Scientist: The target is an EthD family reductase from Alphaproteobacteria, and the binder is a 68-residue minibinder.

Target sequence: MARFDFIVLSRCTPGEEATFEKWYADQHLPDVCAIDGVEAARFTRIRFQKTVDLDAPEWGYLAIYTLDADDPQTVIDAIAELRGTDAMPLSDALNRDGMVQAIGETIATYP

Starting binder sequence: SKILVRKIAKELKKEQEKVKNAKTKKEKLAAIVITYRPFRQYLKDHGIPASPELLKEFKKFLKDRYLN

Here is the predicted structure of the unmutated complex.
Amino acid sequence: MARFDFIVLSRCTPGEEATFEKWYADQHLPDVCAIDGVEAARFTRIRFQKTVDLDAPEWGYLAIYTLDADDPQTVIDAIAELRGTDAMPLSDALNRDGMVQAIGETIATYP
Amino acid sequence: SKILVRKIAKELKKEQEKVKNAKTKKEKLAAIVITYRPFRQYLKDHGIPASPELLKEFKKFLKDRYLN
Repeated sequence: MARFDFIVLSRCTPGEEATFEKWYADQHLPDVCAIDGVEAARFTRIRFQKTVDLDAPEWGYLAIYTLDADDPQTVIDAIAELRGTDAMPLSDALNRDGMVQAIGETIATYP
Repeated sequence: SKILVRKIAKELKKEQEKVKNAKTKKEKLAAIVITYRPFRQYLKDHGIPASPELLKEFKKFLKDRYLN
């Protein structure tokens, strides 16, 4: 199986930060990590954001999932099937506008 | 340990009954996530540390049960 990182840049409804952070930490990270191939996760507040020649929102949050899977598309498809259902409820504090999702395959490390 | 995971799964039999007959790929995925949630709550309620090893063992149990 190959190693991948799945990242999510996401926005919180202004003023709902406590609700958003609690939901993400207590429910969302574990719900995603229940999917086969999702090994671990970190949920972080963005302290510095810079884009180059891109009119981008301020996301505020970065989630990083470590994947150990044959095909990471299987994980993406599972999330798409489940998000917003009882199996993976979404918080009203989540603002999906301008959300970024990307998967990188590890092709080099240092050291 | 496998013994602890099986004990917890037995205590959560009612939650598993709701998704027992998962047939489609979507239903099986949902069953895993839905069952994993009360397992984690059980650990919290009983003061059992949610070690990476214990969580991995429970996920293996669910994979074997639903994804064969």

What does the site look like?

Colleague: It spans two helical stretches of the target, around D31 and L82, and the adjoining loops, which carry D36 and A87. All structures and binding outcomes here are computed predictions, not measurements.

Scientist: Each candidate is built on the running best, initially the starting binder. What's I to L at position 34 likely to do to binding?

Colleague: Likely diminish it greatly. I34, on binder helix 2, rests against target A87, and with leucine the binder has no reliable placement. The two are the same size, so shape may matter.

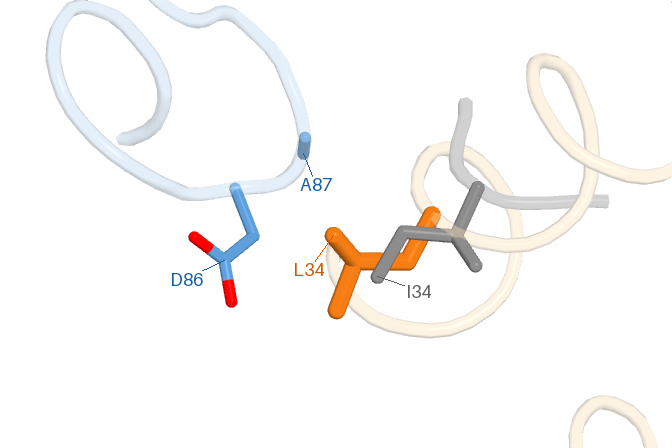
I to L at position 34 near target D86 and A87, with the old side chain gray, the new one orange and target residues blue. These views use one predicted model apiece and draw its polar contacts as dashes; the text follows the consensus of the predictions, so the two can differ.

Scientist: Is the candidate with K to H at position 59 a tighter or looser binder?

Colleague: Far looser, by prediction. K59, on binder helix 3, hydrogen-bonds to the backbone of target C33 and V38 and touches A34. Histidine probably cannot reach those carbonyls, and the docking becomes uncertain.

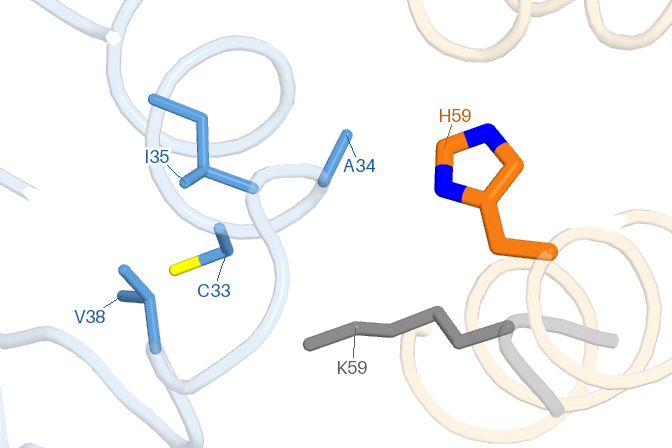
K to H at position 59, with target C33, A34, I35 and V38.

Scientist: Does K to A at position 59 improve binding, or is it a liability?

Colleague: It's a large predicted liability. Alanine's side chain cannot donate lysine's hydrogen bonds, and no convincing complex emerges.

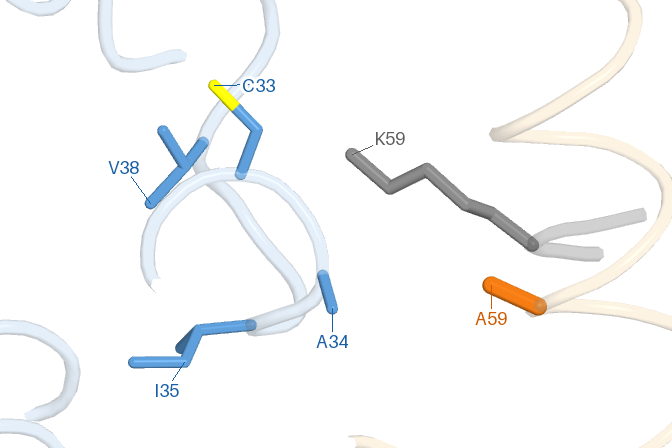
K to A at position 59, with target C33, A34, I35 and V38.

Scientist: Does Y to L at position 36 make it bind better?

Colleague: No, it's predicted to bind far worse. Y36, on binder helix 2, lies against target A34. Leucine leaves the binding mode unresolved, perhaps because it lacks the broad ring.

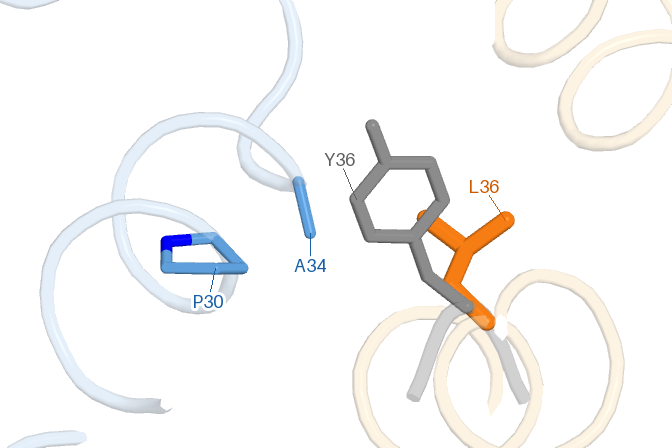
Y to L at position 36, with target P30 and A34.

Scientist: With Y to H at position 36, would you call the result stronger or weaker?

Colleague: Much weaker, as modelled. Histidine keeps a ring, yet the placement is again doubtful, so a smaller, more polar ring seems insufficient against target A34.

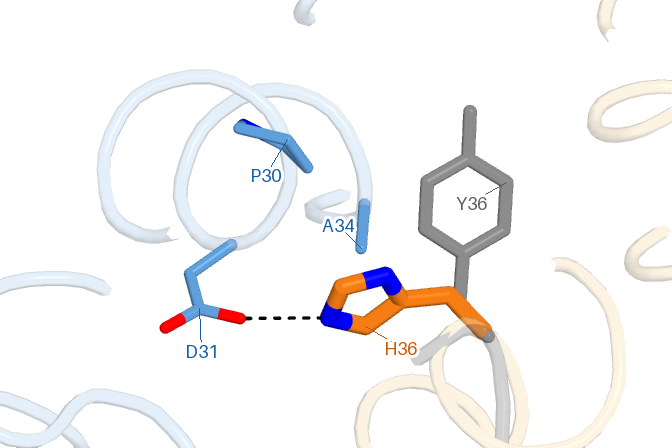
Y to H at position 36, with target P30, D31 and A34.

Scientist: What's I to F at position 34 likely to do?

Colleague: Likely diminish binding sharply. The contact with target A87 gives way to an uncertain arrangement; phenylalanine may be too bulky here.

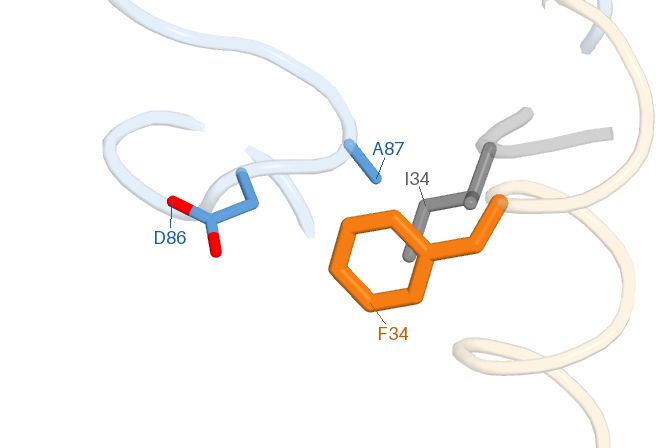
I to F at position 34, with target D86 and A87.

Scientist: Is binding tighter or looser with L to E at position 29?

Colleague: Far looser, in the prediction. L29, on binder helix 2, covers target A78 and L82. Glutamate yields no dependable fit, plausibly because burying a charge on that nonpolar patch is costly.

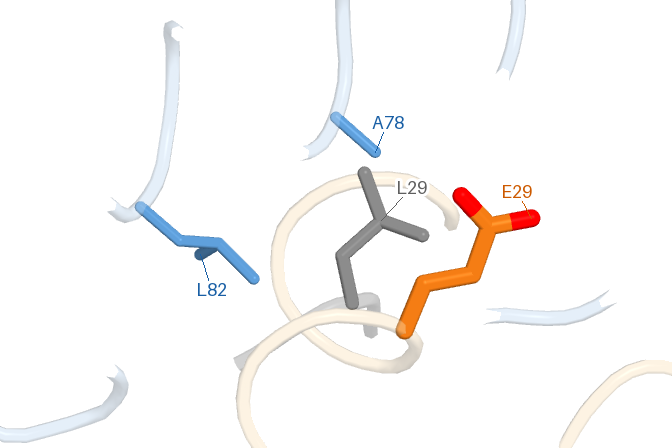
L to E at position 29, laid onto the earlier design's pose, with target A78 and L82.

Scientist: Is K to Q at position 59 an improvement or a liability?

Colleague: A serious predicted liability, with no trustworthy docking. Glutamine can donate hydrogen bonds, so the target backbone may need lysine's charge and reach as well.

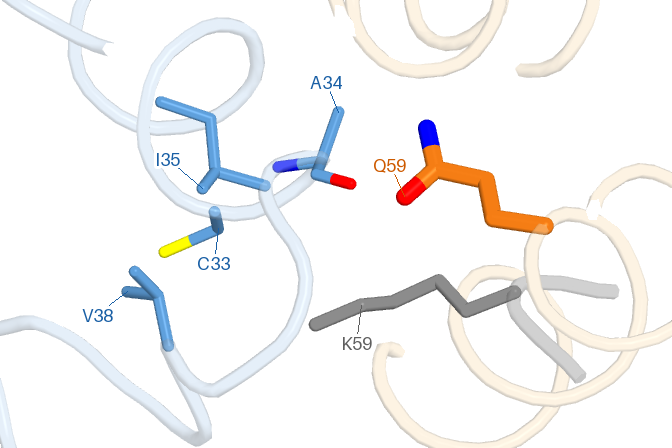
K to Q at position 59, laid onto the earlier design's pose, with target C33, A34, I35 and V38.

Scientist: Does L to K at position 29 help it bind?

Colleague: No, predicted binding is worse, and the binder's placement is unclear. Both charges lose to leucine, suggesting that target A78 and L82 prefer a nonpolar partner.

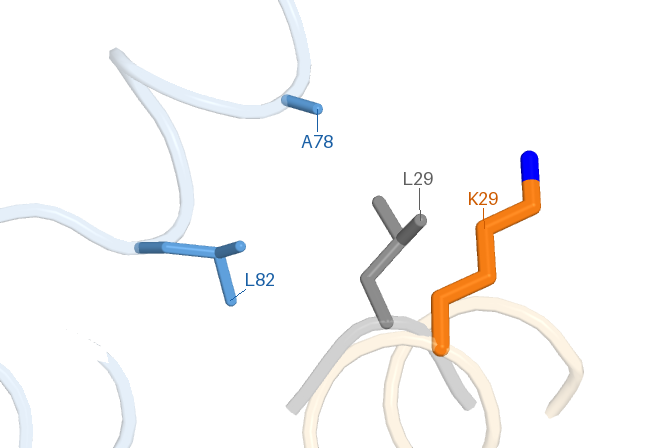
L to K at position 29, with target A78 and L82.

Scientist: Would K to R at position 60 give a stronger or weaker binder?

Colleague: Stronger, as computed, so this candidate succeeds the starting binder as the running best. Neither residue, on binder helix 3, keeps a steady hold on the target, so contacts don't explain the gain.

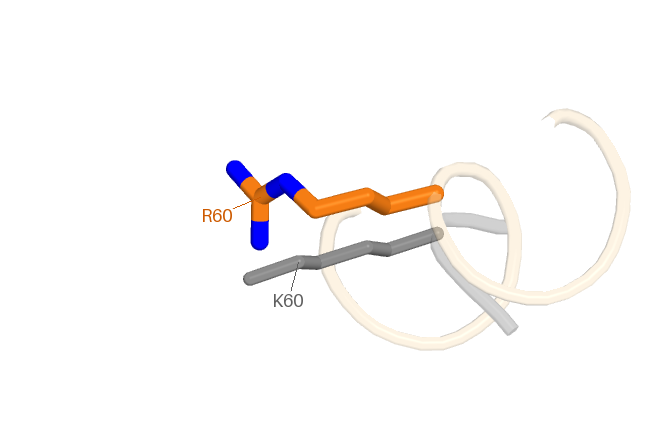
K to R at position 60, with no target residue close enough to draw.

Scientist: With R60 in place, what's I to L at position 34 likely to do?

Colleague: Likely diminish binding greatly again. Isoleucine meets target A87, whereas leucine still leaves the complex poorly defined.

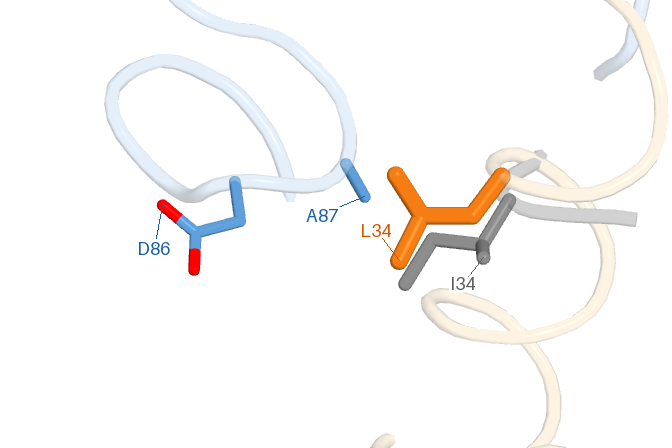
I to L at position 34, with target D86 and A87.

Scientist: Relative to the running best, is P to A at position 38 tighter or looser?

Colleague: Far tighter, by prediction, and it's carried forward with R60. Neither residue consistently touches the target, though binder K26 regains its starting contact with target E81. Proline interrupts helical hydrogen bonding, so alanine may steady helix 2, which carries much of the interface.

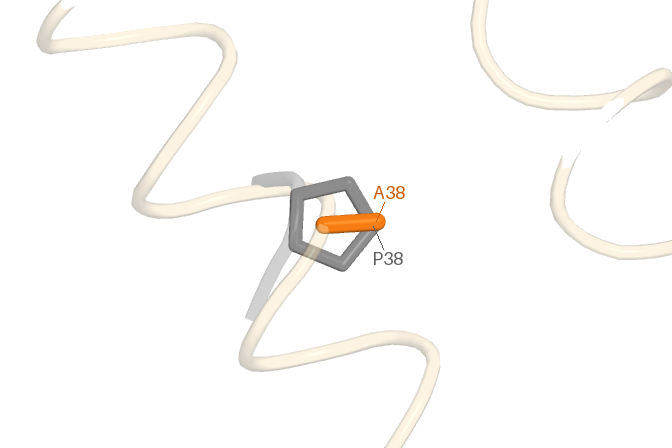
P to A at position 38, with no target residue close enough to draw.

Scientist: Does Y to R at position 36 improve binding, or is it a liability?

Colleague: It's a major predicted liability. Arginine still touches target A34 and adds a hydrogen bond to the backbone of C33, but binder K59 loses its contact with target A34. The added bond apparently cannot make up for tyrosine's fit.

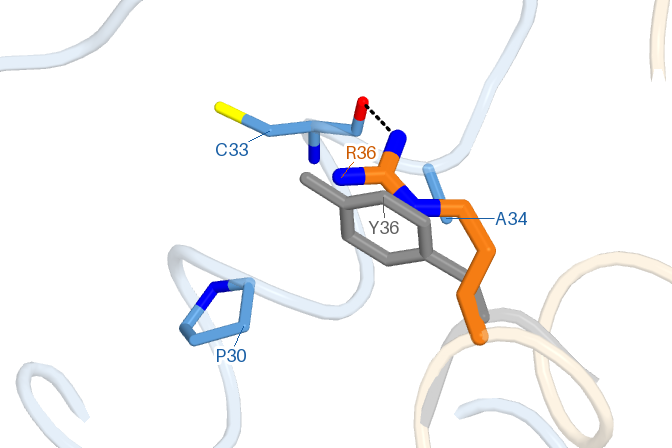
Y to R at position 36, with target P30, C33 and A34.

Scientist: Does R to K at position 37 make it bind better?

Colleague: No, modelled binding falls steeply. R37, on binder helix 2, forms a salt bridge with target D31 and hydrogen-bonds to the backbone of D86 and A87. Lysine keeps the bridge and rests against D31, but loses the backbone bonds. Arginine's forked tip probably lets it hold both parts of the site.

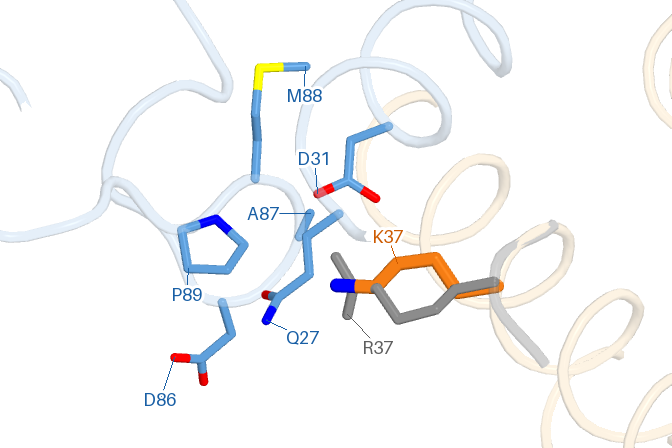
R to K at position 37, with target residues including D31, D86 and A87.

Scientist: Would E to K at position 11 make it stronger or weaker?

Colleague: Neither; predicted binding is comparable, so E11 stays. This position on binder helix 1 has no lasting target contact with either charge.

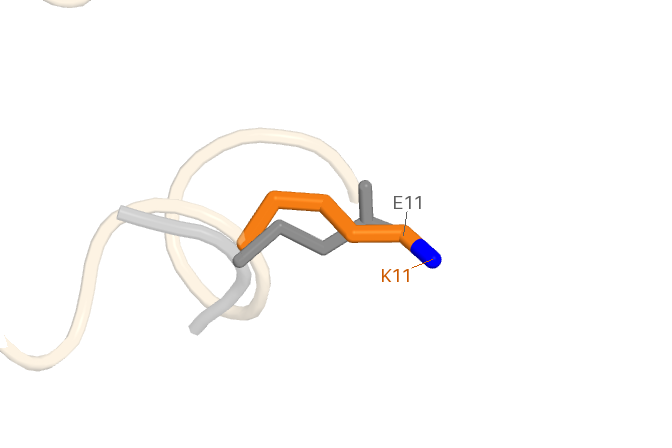
E to K at position 11, with no target residue close enough to draw.

Scientist: What's R to D at position 40 likely to do?

Colleague: Likely diminish binding. In the running best, R40 on helix 2 leans on target P30 and forms a salt bridge with D31. Aspartate only grazes P30 and may repel D31. Binder V33 gains contact with target L82, and binder Y36 with target P30, apparently without compensating.

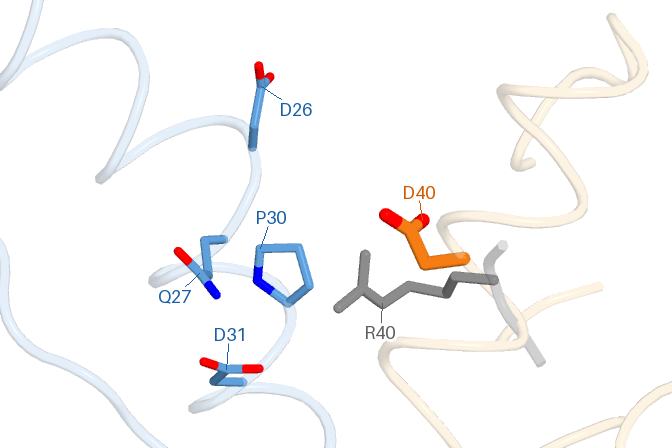
R to D at position 40, with target D26, Q27, P30 and D31.

Scientist: With binder A38 and R60 in place, is I to L at position 34 tighter or looser?

Colleague: Tighter, as predicted, and it joins the running best. Both residues sit against target A87, so contacts don't explain the reversal. The binder differs from the previous leucine candidate only at position 38, so perhaps a more regular helix accommodates leucine.

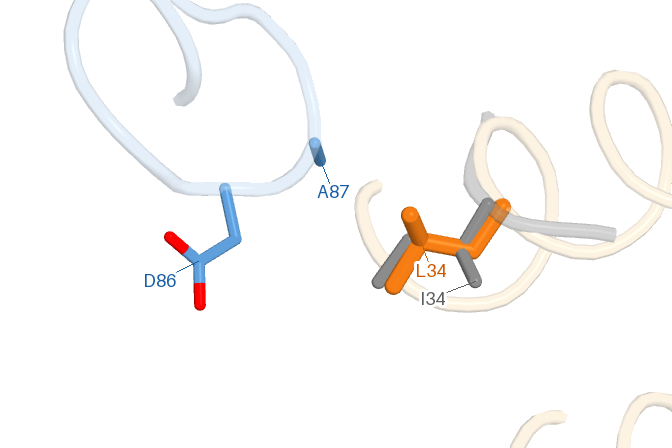
I to L at position 34, with target D86 and A87.

Scientist: Is K to R at position 26 an improvement or a liability?

Colleague: Neither; it's predicted to be about neutral, so K26 stays. On binder helix 2, lysine lies against target E81, while arginine hydrogen-bonds to its backbone. Binder K59 also gains contact with target C33, to no clear benefit.

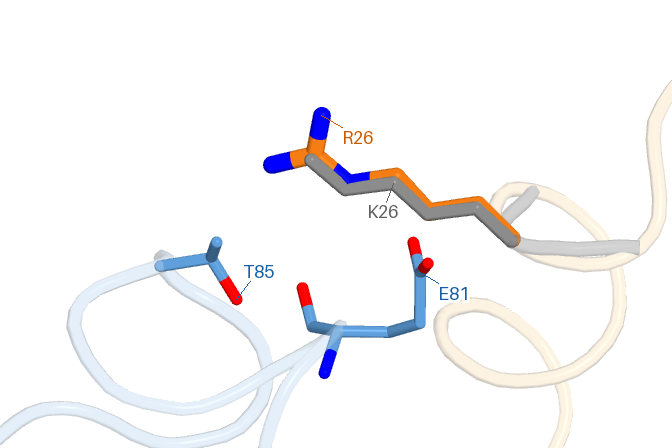
K to R at position 26, with target E81 and T85.

Scientist: Which candidate is best overall?

Colleague: The one combining K to R at position 60, P to A at position 38 and I to L at position 34. It's predicted to bind far better than the start, with a confidently modelled interface. Binder K59 now also bonds to the backbone of target I35, and binder L67 touches target D36.

Final binder sequence: SKILVRKIAKELKKEQEKVKNAKTKKEKLAAIVLTYRAFRQYLKDHGIPASPELLKEFKRFLKDRYLN

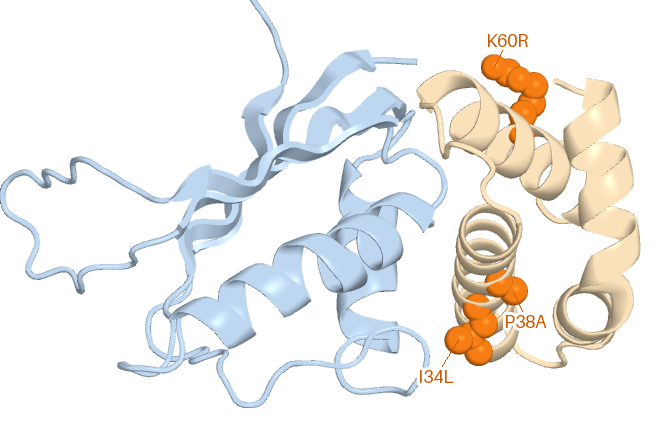
The whole final complex, with the target pale blue, the binder pale orange and side chains that differ from the start as orange spheres.

Scientist: So what does this target want from a binder?

Colleague: The predictions favor arginine at binder position 37 to link target D31 with the D86 and A87 backbone, and lysine at 59 for the backbone around target C33 and V38. They favor leucine at 29 against target A78 and L82, tyrosine at 36 against A34, and arginine over aspartate at 40. Binder V33 adds packing and binder K63 pairs with target D36, though no replacement tests either.

They also favor alanine at 38 and arginine at 60, neither in steady contact with the target. Leucine at 34 is preferred only once proline at 38 is gone. They argue against that proline, a charge at 29, phenylalanine at 34 (tried only alongside the proline), and assuming that a similar side chain can stand in at 36, 37 or 59.